The target is a DNA-binding NarL/FixJ family response regulator from Chitinophagaceae.

Target sequence: MPTSEYFLIAEDHGLTNMGYTLFMDLHFRDSNYKIVNTMKDLQEILEQQGHRFTFAIWDLELTDDDMTNKIDFIEETVQKFPSMYILIVTTKNKLRHVNQLYGAGIRGFLVKDSKETEILNAIQTVLSGQIFESKLVKQYRAMNGSDTKSTSPAEPNPFLSLSRREQQVLRQILEGQRLKDISSDIGVKQSTIATYKHRLLEKVNARNIIELHEMARLHNFV

Starting minibinder: MSKDEALRAKVRFGLYLAERALRESGSRRAYRAVIEGLEVDLRRAKSEENKEFLRAHIKRFEREAQ

Folding the sequences together gives this model.
């Protein structure tokens, strides 16, 4: 597990906060995390530090807002902070919105009946760059005839198309690391890093490193 | 779903999150953290059913912390 993961946990006060603290200390000892307890605090921390987070665990019951508004906010958040993968952990009644939530760009959905091992599996799956679907979610989608054909809509945030490895290389480039040093750190050929750099520039439609830096700041990648 | 139903689901999930840490470490600090969290939820609970549910768990964990 890379020690650079930074978790954002959106969950109201109470036992579940303490549960997440104990869970994180047991299973993710080397990772940093923040817990926010209100929608206002969630919005503020995203505005101030959203680019720092690599993973969010997010309970939709944090607010009484309409689900349309919640889904819109999630979609905006995904577009605005492409380095932050979102796992929804919420009440069973939200399952009827699961297709819309995945369409908004979340990477997983769990019902608050899930056991510790399923929570761990979900987090590890999403951290590996995969989309997590629980057995319950798969059953719900099969019953409702959801066609999840892969479509690749035009990406308004070009950084969403980057793999986790590409994001890692990009961050080191933006920090001013030389390609030879990145090559040494990651353990691949310098020519491979140069290829990643060229593809990064193409994917984000940047002509040079100065423009890449500007694009990354504009899209809250850094 | 009512706010009482959501609270109960949240509390049950919090217990799931804490169970392994309590079983493996059993530290007094971990038990106190769980009890403190349950007390916050108890102050927010509206129904007597939820209050009794929360009080039962607080009492259980107070015993286990001894």
């Amino acid at each position: 597990m890379p020690t650079s993961e930074y978790f954002l946990i959106a969950e109201d006060h109470g036992l579940t906060n303490m549960g997440y603290t104990l869970f994180m200390d047991l299973h993710f000892r080397d990772s940093n995390y923040k817990i926010v307890n209100t929608m206002k605090d969630l919005q503020e921390i995203l505005e101030q530090q959203g680019h720092r987070f690599t993973f969010a665990i997010w309970d939709l019951e944090l607010t009484d807002d309409d689900m349309t508004n919640k889904i819109d906010f999630i979609e905006e958040t995904v577009q605005k902070f492409p380095s932050m993968y979102i796992l929804i952990v919420t009440t069973k009644n939200k399952l009827r919105h699961v297709n819309q939530l995945y369409g908004a760009g979340i990477r997983g959905f769990l019902v608050k009946d899930s056991k510790e091992t399923e929570i761990l599996n979900a987090i590890q799956t999403v951290l590996s760059g995969q989309i997590f679907e629980s057995k319950l979610v798969k059953q719900y989608r099969a019953m409702n005839g959801s066609d999840t054909k892969s479509t690749s809509p035009a990406e308004p945030n070009p950084f969403l198309s980057l793999s986790r490895r590409e994001q890692q290389v990009l961050r080191q480039i933006l920090e001013g690391q030389r390609l030879k040093d990145i090559s040494s750190d990651i353990g691949v050929k310098q020519s491979t890093i140069a290829t990643y750099k060229h593809r990064l520039l193409e994917k984000v439609n940047a002509r040079n490193i100065i423009e890449l830096h500007e694009m990354a700041r504009l899209h809250n990648f850094v | 779903m009512s706010k009482d139903e959501a609270l109960r689901a949240k509390v049950r999930f919090g217990l799931y999150l804490a169970e392994r840490a309590l079983r493996e470490s059993g530290s007094r600090r971990a038990y106190r953290a769980v009890i403190e969290g349950l007390e916050v939820d108890l102050r927010r609970a509206k129904s007597e059913e939820n209050k009794e549910f929360l009080r039962a768990h607080i009492k259980r964990f107070e015993r286990e912390a001894q």

All structures and binding outcomes here are computed predictions, not measurements.

## Trial 1

Binder alanine 18, which grazes target Gly19 and Leu22, changes to methionine. Following this edit, the binder is predicted to bind less tightly than the starting design, which remains the current lead. Methionine packs against both residues and target Leu15, but the space probably suits something smaller.

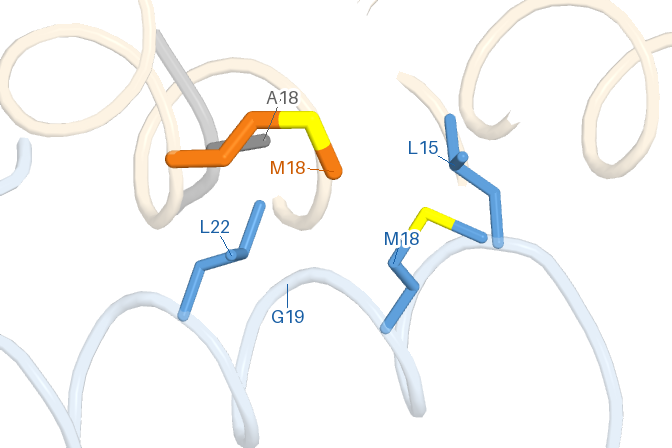
Alanine 18 to methionine near target Leu15, Gly19 and Leu22, with the old side chain gray, the new one orange and target residues blue. Throughout, dashed lines are the polar contacts of just the one model drawn; the discussion ignores those that don't recur across predictions.

## Trial 2

The edits are alanine 9 to glycine, valine 11 to leucine, arginine 20 to lysine and leucine 38 to methionine. Arg20 rests on target Leu26 and Glu116, and Leu38 on target Leu15. With these edits, predicted binding weakens. Lys20 no longer reaches Leu26, and glycine may destabilize the first helix, but the effects cannot be separated.

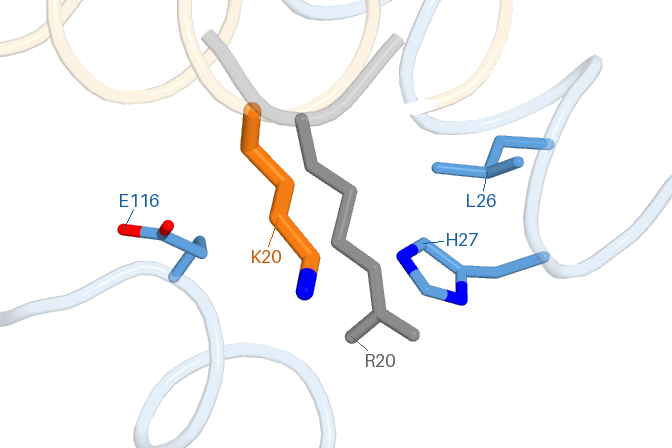
Arginine 20 to lysine, with target Leu26 and Glu116.

## Trial 3

Valine 11 changes to alanine, arginine 20 to leucine, alanine 33 to glutamate and valine 34 to leucine. Both valines lie by target Leu15, and Ala33 brushes target Met18. The prediction for this set is strongly unfavorable. The binder finds no reliable placement, so there are no contacts to explain why.

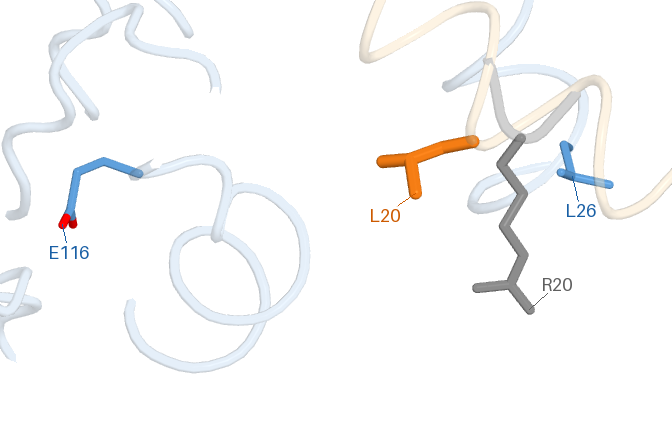
Arginine 20 to leucine, with target Leu26 and Glu116.

## Trial 4

The edit is leucine 17 to valine. Leu17 nestles against target Gly19, Tyr20, Phe23 and Ile119. With valine, the modelled association seems to deteriorate. The shorter side chain falls short of Ile119, suggesting that this hydrophobic pocket needs leucine's reach.

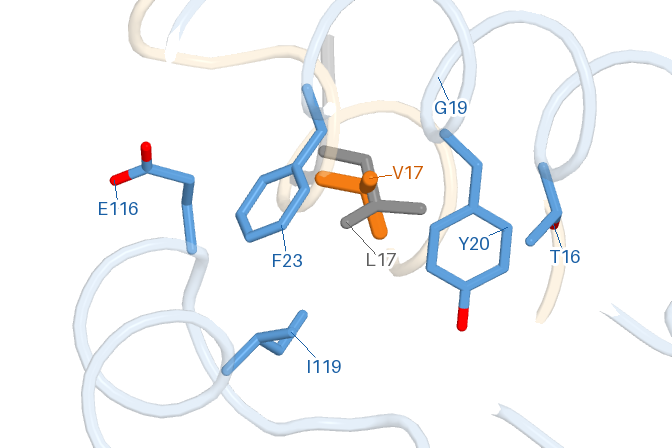
Leucine 17 to valine, with target Gly19, Tyr20, Phe23 and Ile119.

## Trial 5

Arginine 20, lying against target Leu26 and Glu116, changes to proline. Following this edit, the binder is expected to bind more tightly, and it becomes the current lead. Pro20 keeps the Glu116 contact, while binder Glu24 now meets Leu26. Proline often disrupts helices, but here its compact ring may let the surfaces settle together.

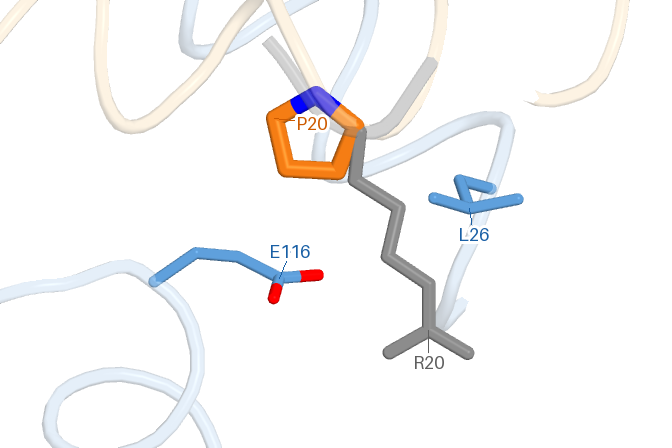
Arginine 20 to proline, with target Leu26 and Glu116.

## Trial 6

The edit is lysine 10 to arginine. Lys10 forms a salt bridge with target Asp12 and hydrogen bonds with target His13 and Thr16. With arginine, predicted binding holds steady, and the current lead stays. Only the backbone bond to Thr16 survives, so lysine's particular polar contacts appear dispensable.

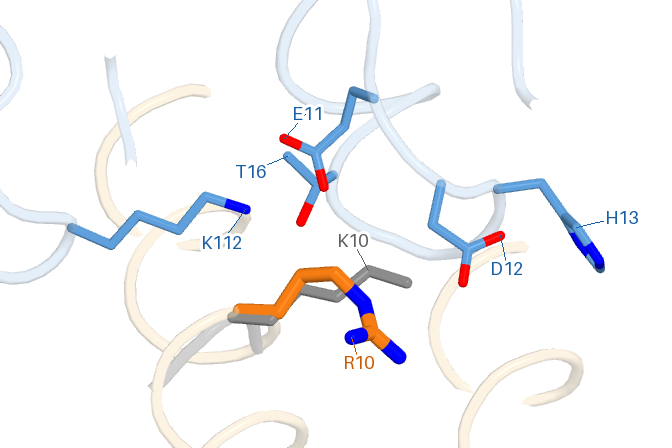
Lysine 10 to arginine, with target Asp12, His13 and Thr16.

## Trial 7

Alanine 6 changes to tyrosine, glutamate 24 to leucine, glycine 37 to proline and arginine 44 to lysine. Gly37 makes a backbone hydrogen bond with target Leu15, and Arg44 engages target Asp12 and His13. The set has no appreciable predicted effect and is not kept. Tyr6 hydrogen-bonds to target Asp59 and Pro37 packs on target Gly14 and Leu15, while Lys44 lets go. Gains and losses may cancel.

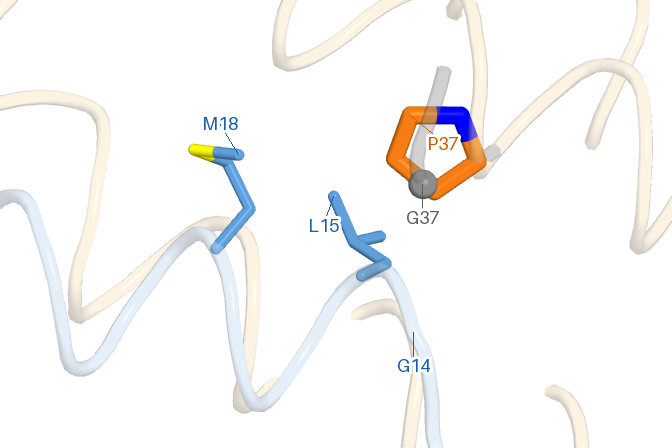
Glycine 37 to proline, with target Gly14, Leu15 and Met18.

## Trial 8

The edits are phenylalanine 13 to leucine, alanine 18 to phenylalanine, glutamate 24 to lysine and leucine 38 to alanine. Phe13 sits among target Thr16, Tyr20, Val89, Lys112 and Ile119. With these edits, the modelled association seems to deteriorate sharply. Leu13 retains only Thr16 and Lys112, and binder Leu17 loses Ile119. An underfilled pocket and crowding at position 18 could both contribute.

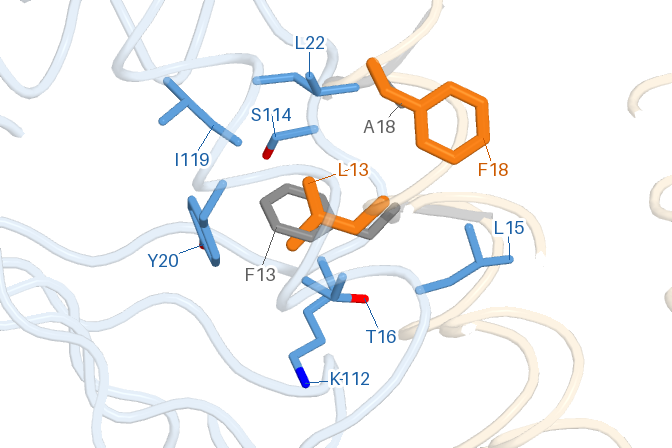
Phenylalanine 13 to leucine and alanine 18 to phenylalanine, with target Leu15, Tyr20, Leu22 and Ile119.

## Trial 9

Alanine 33, which touches target Met18, changes to leucine. Following this edit, the binder is predicted to bind about as tightly as the current lead, which stays. Leucine also reaches target Leu22, but binder Ala21 loses target Leu26, so the added packing may be only a trade.

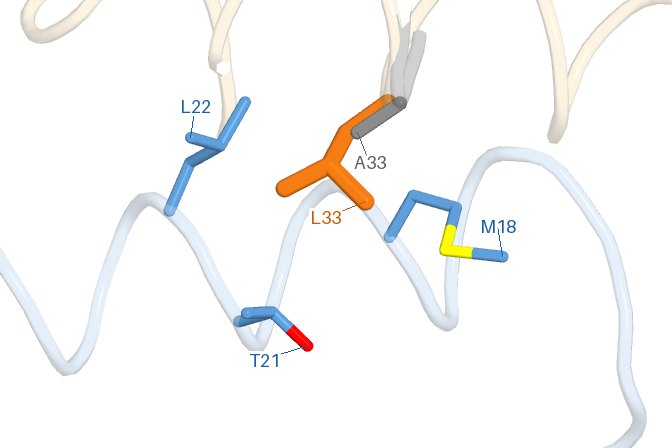
Alanine 33 to leucine, with target Met18 and Leu22.

## Trial 10

Leucine 15 changes to phenylalanine, leucine 17 to methionine, alanine 18 to leucine and alanine 21 to serine. The original residues line a target helix from Leu15 to Leu26. With these edits, predicted binding weakens greatly. No dependable bound structure emerges, leaving the cause open, though extra bulk at position 18 is again a suspect.

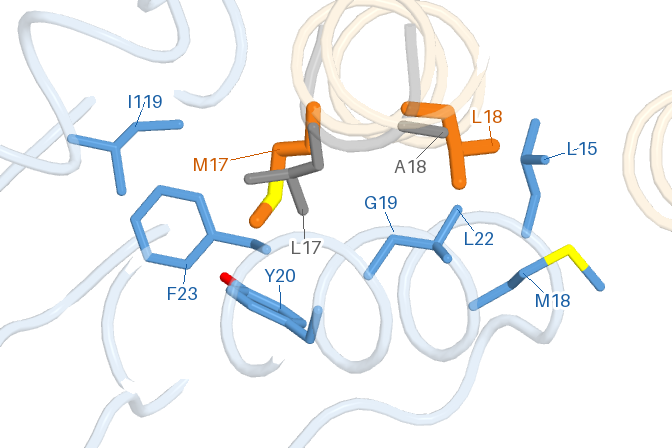
Leucine 17 to methionine and alanine 18 to leucine, with target Gly19, Tyr20, Leu22 and Phe23.

## Trial 11

The edits are leucine 17 to methionine, proline 20 to serine, glutamate 24 to arginine and leucine 38 to valine. Leu17 fills the pocket by target Phe23, Pro20 touches target Glu116, and Glu24 touches target Leu26. The prediction is unfavorable. Met17 keeps leucine's partners and Ser20 hydrogen-bonds to Glu116, but binder residues 21 and 24 ease away from Leu26. The new bonds apparently do not make up for the other changes.

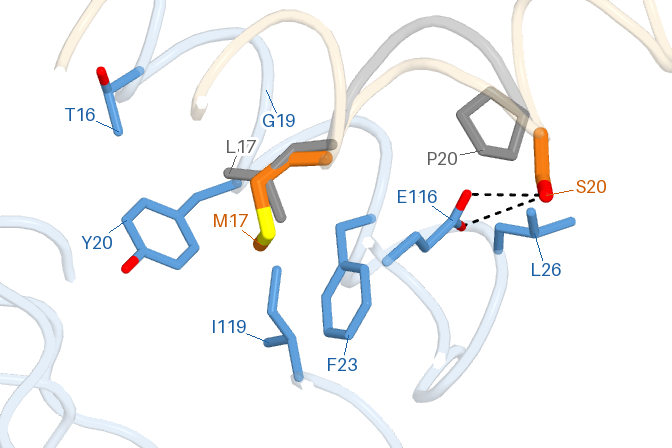
Leucine 17 to methionine and proline 20 to serine, with target Phe23, Leu26 and Glu116.

## Trial 12

Valine 11 changes to glycine, phenylalanine 13 to tyrosine, leucine 15 to phenylalanine and proline 20 to methionine. Phe13 reaches target Ile119, binder Leu15 meets target Leu15, and Pro20 meets target Glu116. With these edits, the modelled association seems to deteriorate markedly. Tyr13 hydrogen-bonds to target Tyr20 but loses Ile119, and Met20 shifts to target Phe23. A hydroxyl may fit poorly in the largely nonpolar pocket, although it is not tested alone.

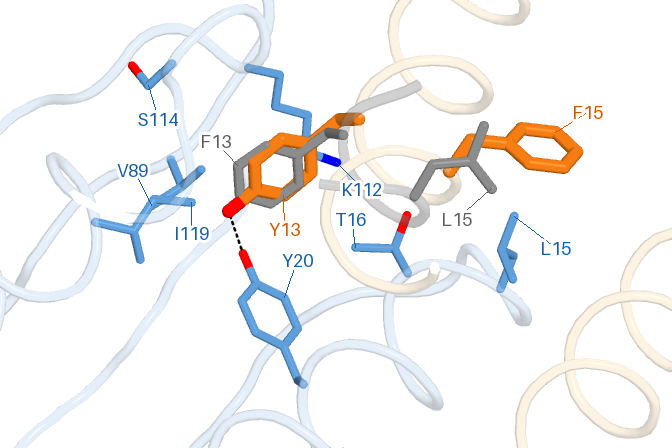
Phenylalanine 13 to tyrosine and leucine 15 to phenylalanine, with target Leu15, Tyr20, Val89 and Ile119.

## Trial 13

The edits are lysine 3 to glutamate, alanine 6 to histidine, phenylalanine 13 to aspartate and arginine 44 to asparagine. Lys3 and Arg44 form salt bridges with target Asp64 and Asp12, and Phe13 occupies its pocket. Following these edits, the binder is expected to bind less tightly. Both bridges vanish, and Asp13 touches only target Lys112. A small, charged side chain is probably a poor substitute for the ring.

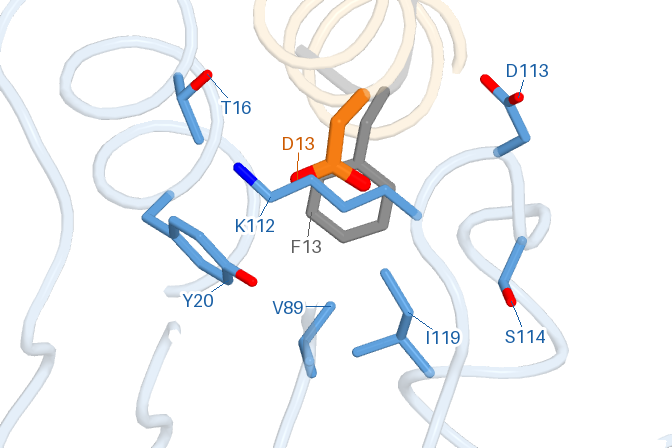
Phenylalanine 13 to aspartate, with target Tyr20, Val89, Lys112 and Ile119.

## Trial 14

Lysine 10 changes to methionine, proline 20 to glutamine, alanine 30 to valine and leucine 38 to valine. Lys10 pairs with target Asp12, Pro20 touches target Glu116, and Ala30 skims target Leu22. With these edits, predicted binding weakens substantially. Met10 trades the salt bridge for packing, and binder Ala21 loses target Leu22 and Leu26. Binder Glu19 also approaches Glu116, so repulsion may compound the lost packing.

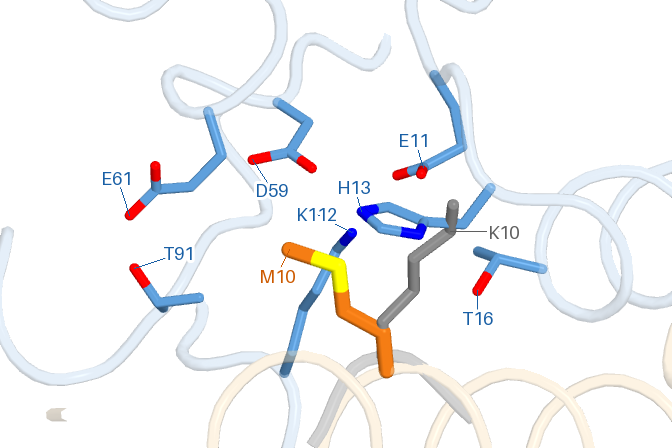
Lysine 10 to methionine, with target His13, Thr16, Glu61 and Lys112.

## Trial 15

The edit is alanine 21 to tyrosine. Ala21 lies against target Leu22 and Leu26. The edit has no clear predicted effect, and the current lead stays. The ring adds target Asp25 while binder Ala33 loses target Met18, so there seems to be room for bulk here but little reward.

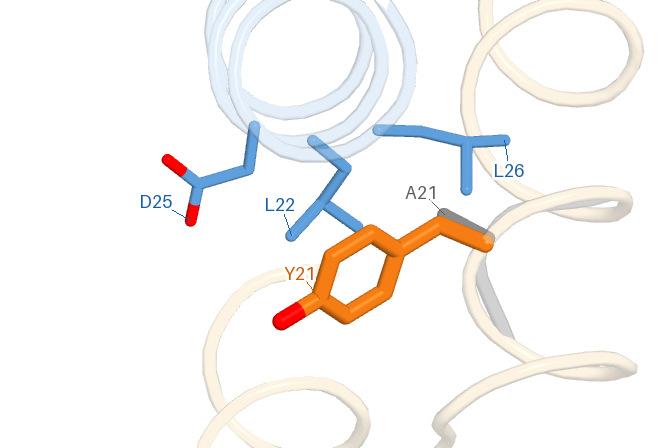
Alanine 21 to tyrosine, with target Leu22, Asp25 and Leu26.

## Trial 16

Serine 2 changes to threonine, lysine 10 to arginine, tyrosine 16 to valine and glycine 37 to leucine. Lys10 pairs with target Asp12, Tyr16 lies along target Asp113 to Lys115, and Gly37 bonds to the backbone of target Leu15. With these edits, the modelled association seems to improve, and all four enter the current lead.

Leu37 covers target Gly14, Leu15 and Met18, Val16 packs on target Lys115 and Glu116, and Arg10 keeps the salt bridge. Since Arg10 is neutral alone and Thr2 makes no lasting contact, the nonpolar packing at positions 16 and 37 is the likelier source of the gain.

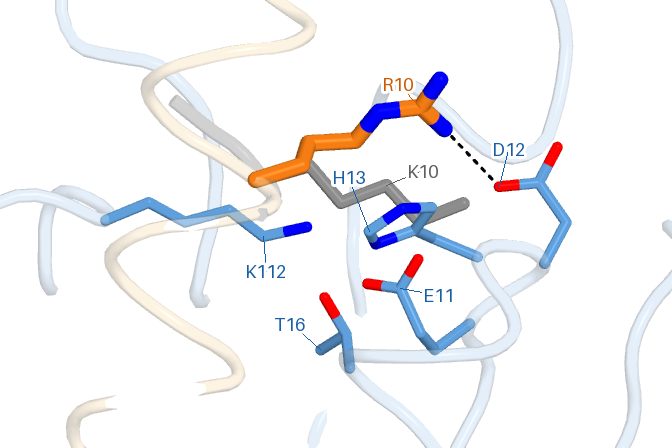
Lysine 10 to arginine, with target Asp12, His13 and Thr16.

## Trial 17

The edits are alanine 9 to valine, glycine 14 to alanine, alanine 21 to tyrosine and glutamate 49 to arginine. Ala9 grazes target Lys112, Gly14 skims target Leu15, Thr16 and Gly19, and Ala21 touches target Leu22 and Leu26. Following these edits, the binder is predicted to bind more tightly, and it becomes the current lead.

Ala14 packs on Leu15 and Thr16, and Tyr21 again adds target Asp25. Val9 remains marginal, Arg49 has no stable target partner, and binder Arg10 loses its salt bridge. Alanine may fill a small gap and steady the helix, but no trial isolates it.

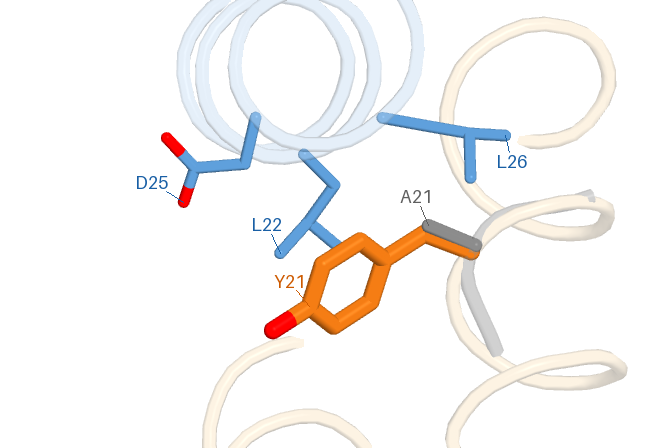
Alanine 21 to tyrosine, with target Leu22, Asp25 and Leu26.

## Trial 18

Valine 11 changes to phenylalanine, leucine 17 to phenylalanine, alanine 18 to leucine and leucine 38 to isoleucine. Val11 and Leu38 touch target Leu15, Leu17 fills its pocket, and Ala18 grazes target Gly19 and Leu22. With these edits, predicted binding weakens greatly. The new side chains all make contact, but binder Pro20 loses target Glu116 and Tyr21 loses target Asp25 and Leu26. The added bulk may pry that end of the helix away.

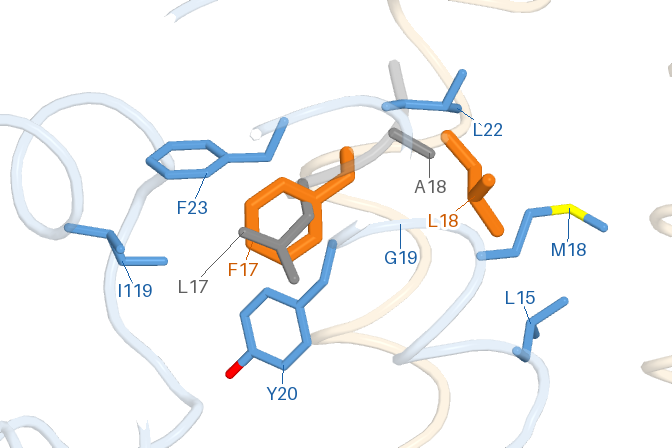
Leucine 17 to phenylalanine and alanine 18 to leucine, with target Gly19, Tyr20, Leu22 and Phe23.

## What the target wants

The best design comes from trial 17 and also carries the edits of trials 5 and 16. It is predicted to bind far better than the starting design.

Final sequence: MTKDEALRVRVRFALVLAEPYLRESGSRRAYRAVIELLEVDLRRAKSERNKEFLRAHIKRFEREAQ

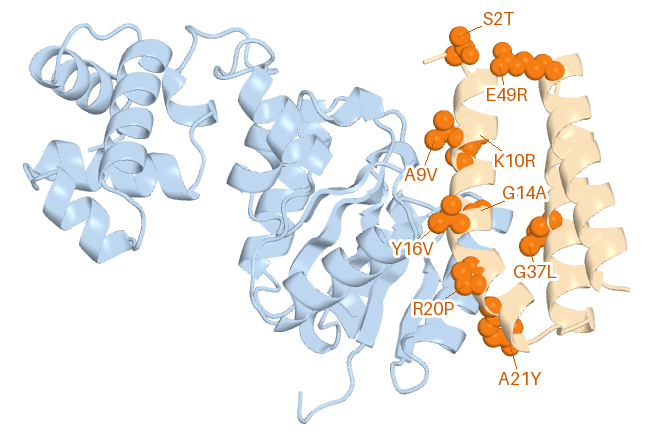
The final complex, with the target pale blue, the binder pale orange and side chains that differ from the start as orange spheres.

The predictions favor a mostly nonpolar interface centered on binder Phe13 and Leu17. Phenylalanine suits the pocket formed by target Thr16, Tyr20, Val89, Lys112 and Ile119, and leucine suits the adjoining one by Gly19 and Phe23. Every design replacing either fares worse, though only valine at 17 is tested alone.

Around this core, they favor covering target Leu15 with binder Val11, Ala14, Leu37 and Leu38, and placing compact Val16 and Pro20 by target Lys115 and Glu116. Of these, only Pro20 shows a gain on its own. Binder positions 21 and 33 tolerate larger side chains, and position 10 accepts lysine or arginine, with Arg10 and Asp41 meeting target His13 in the final design.

The predictions disfavor enlarging binder Ala18, shortening Leu17, or making Phe13 smaller or more polar. Extra hydrogen bonds and salt bridges are no dependable route to a gain, and neither is bulk that costs packing elsewhere.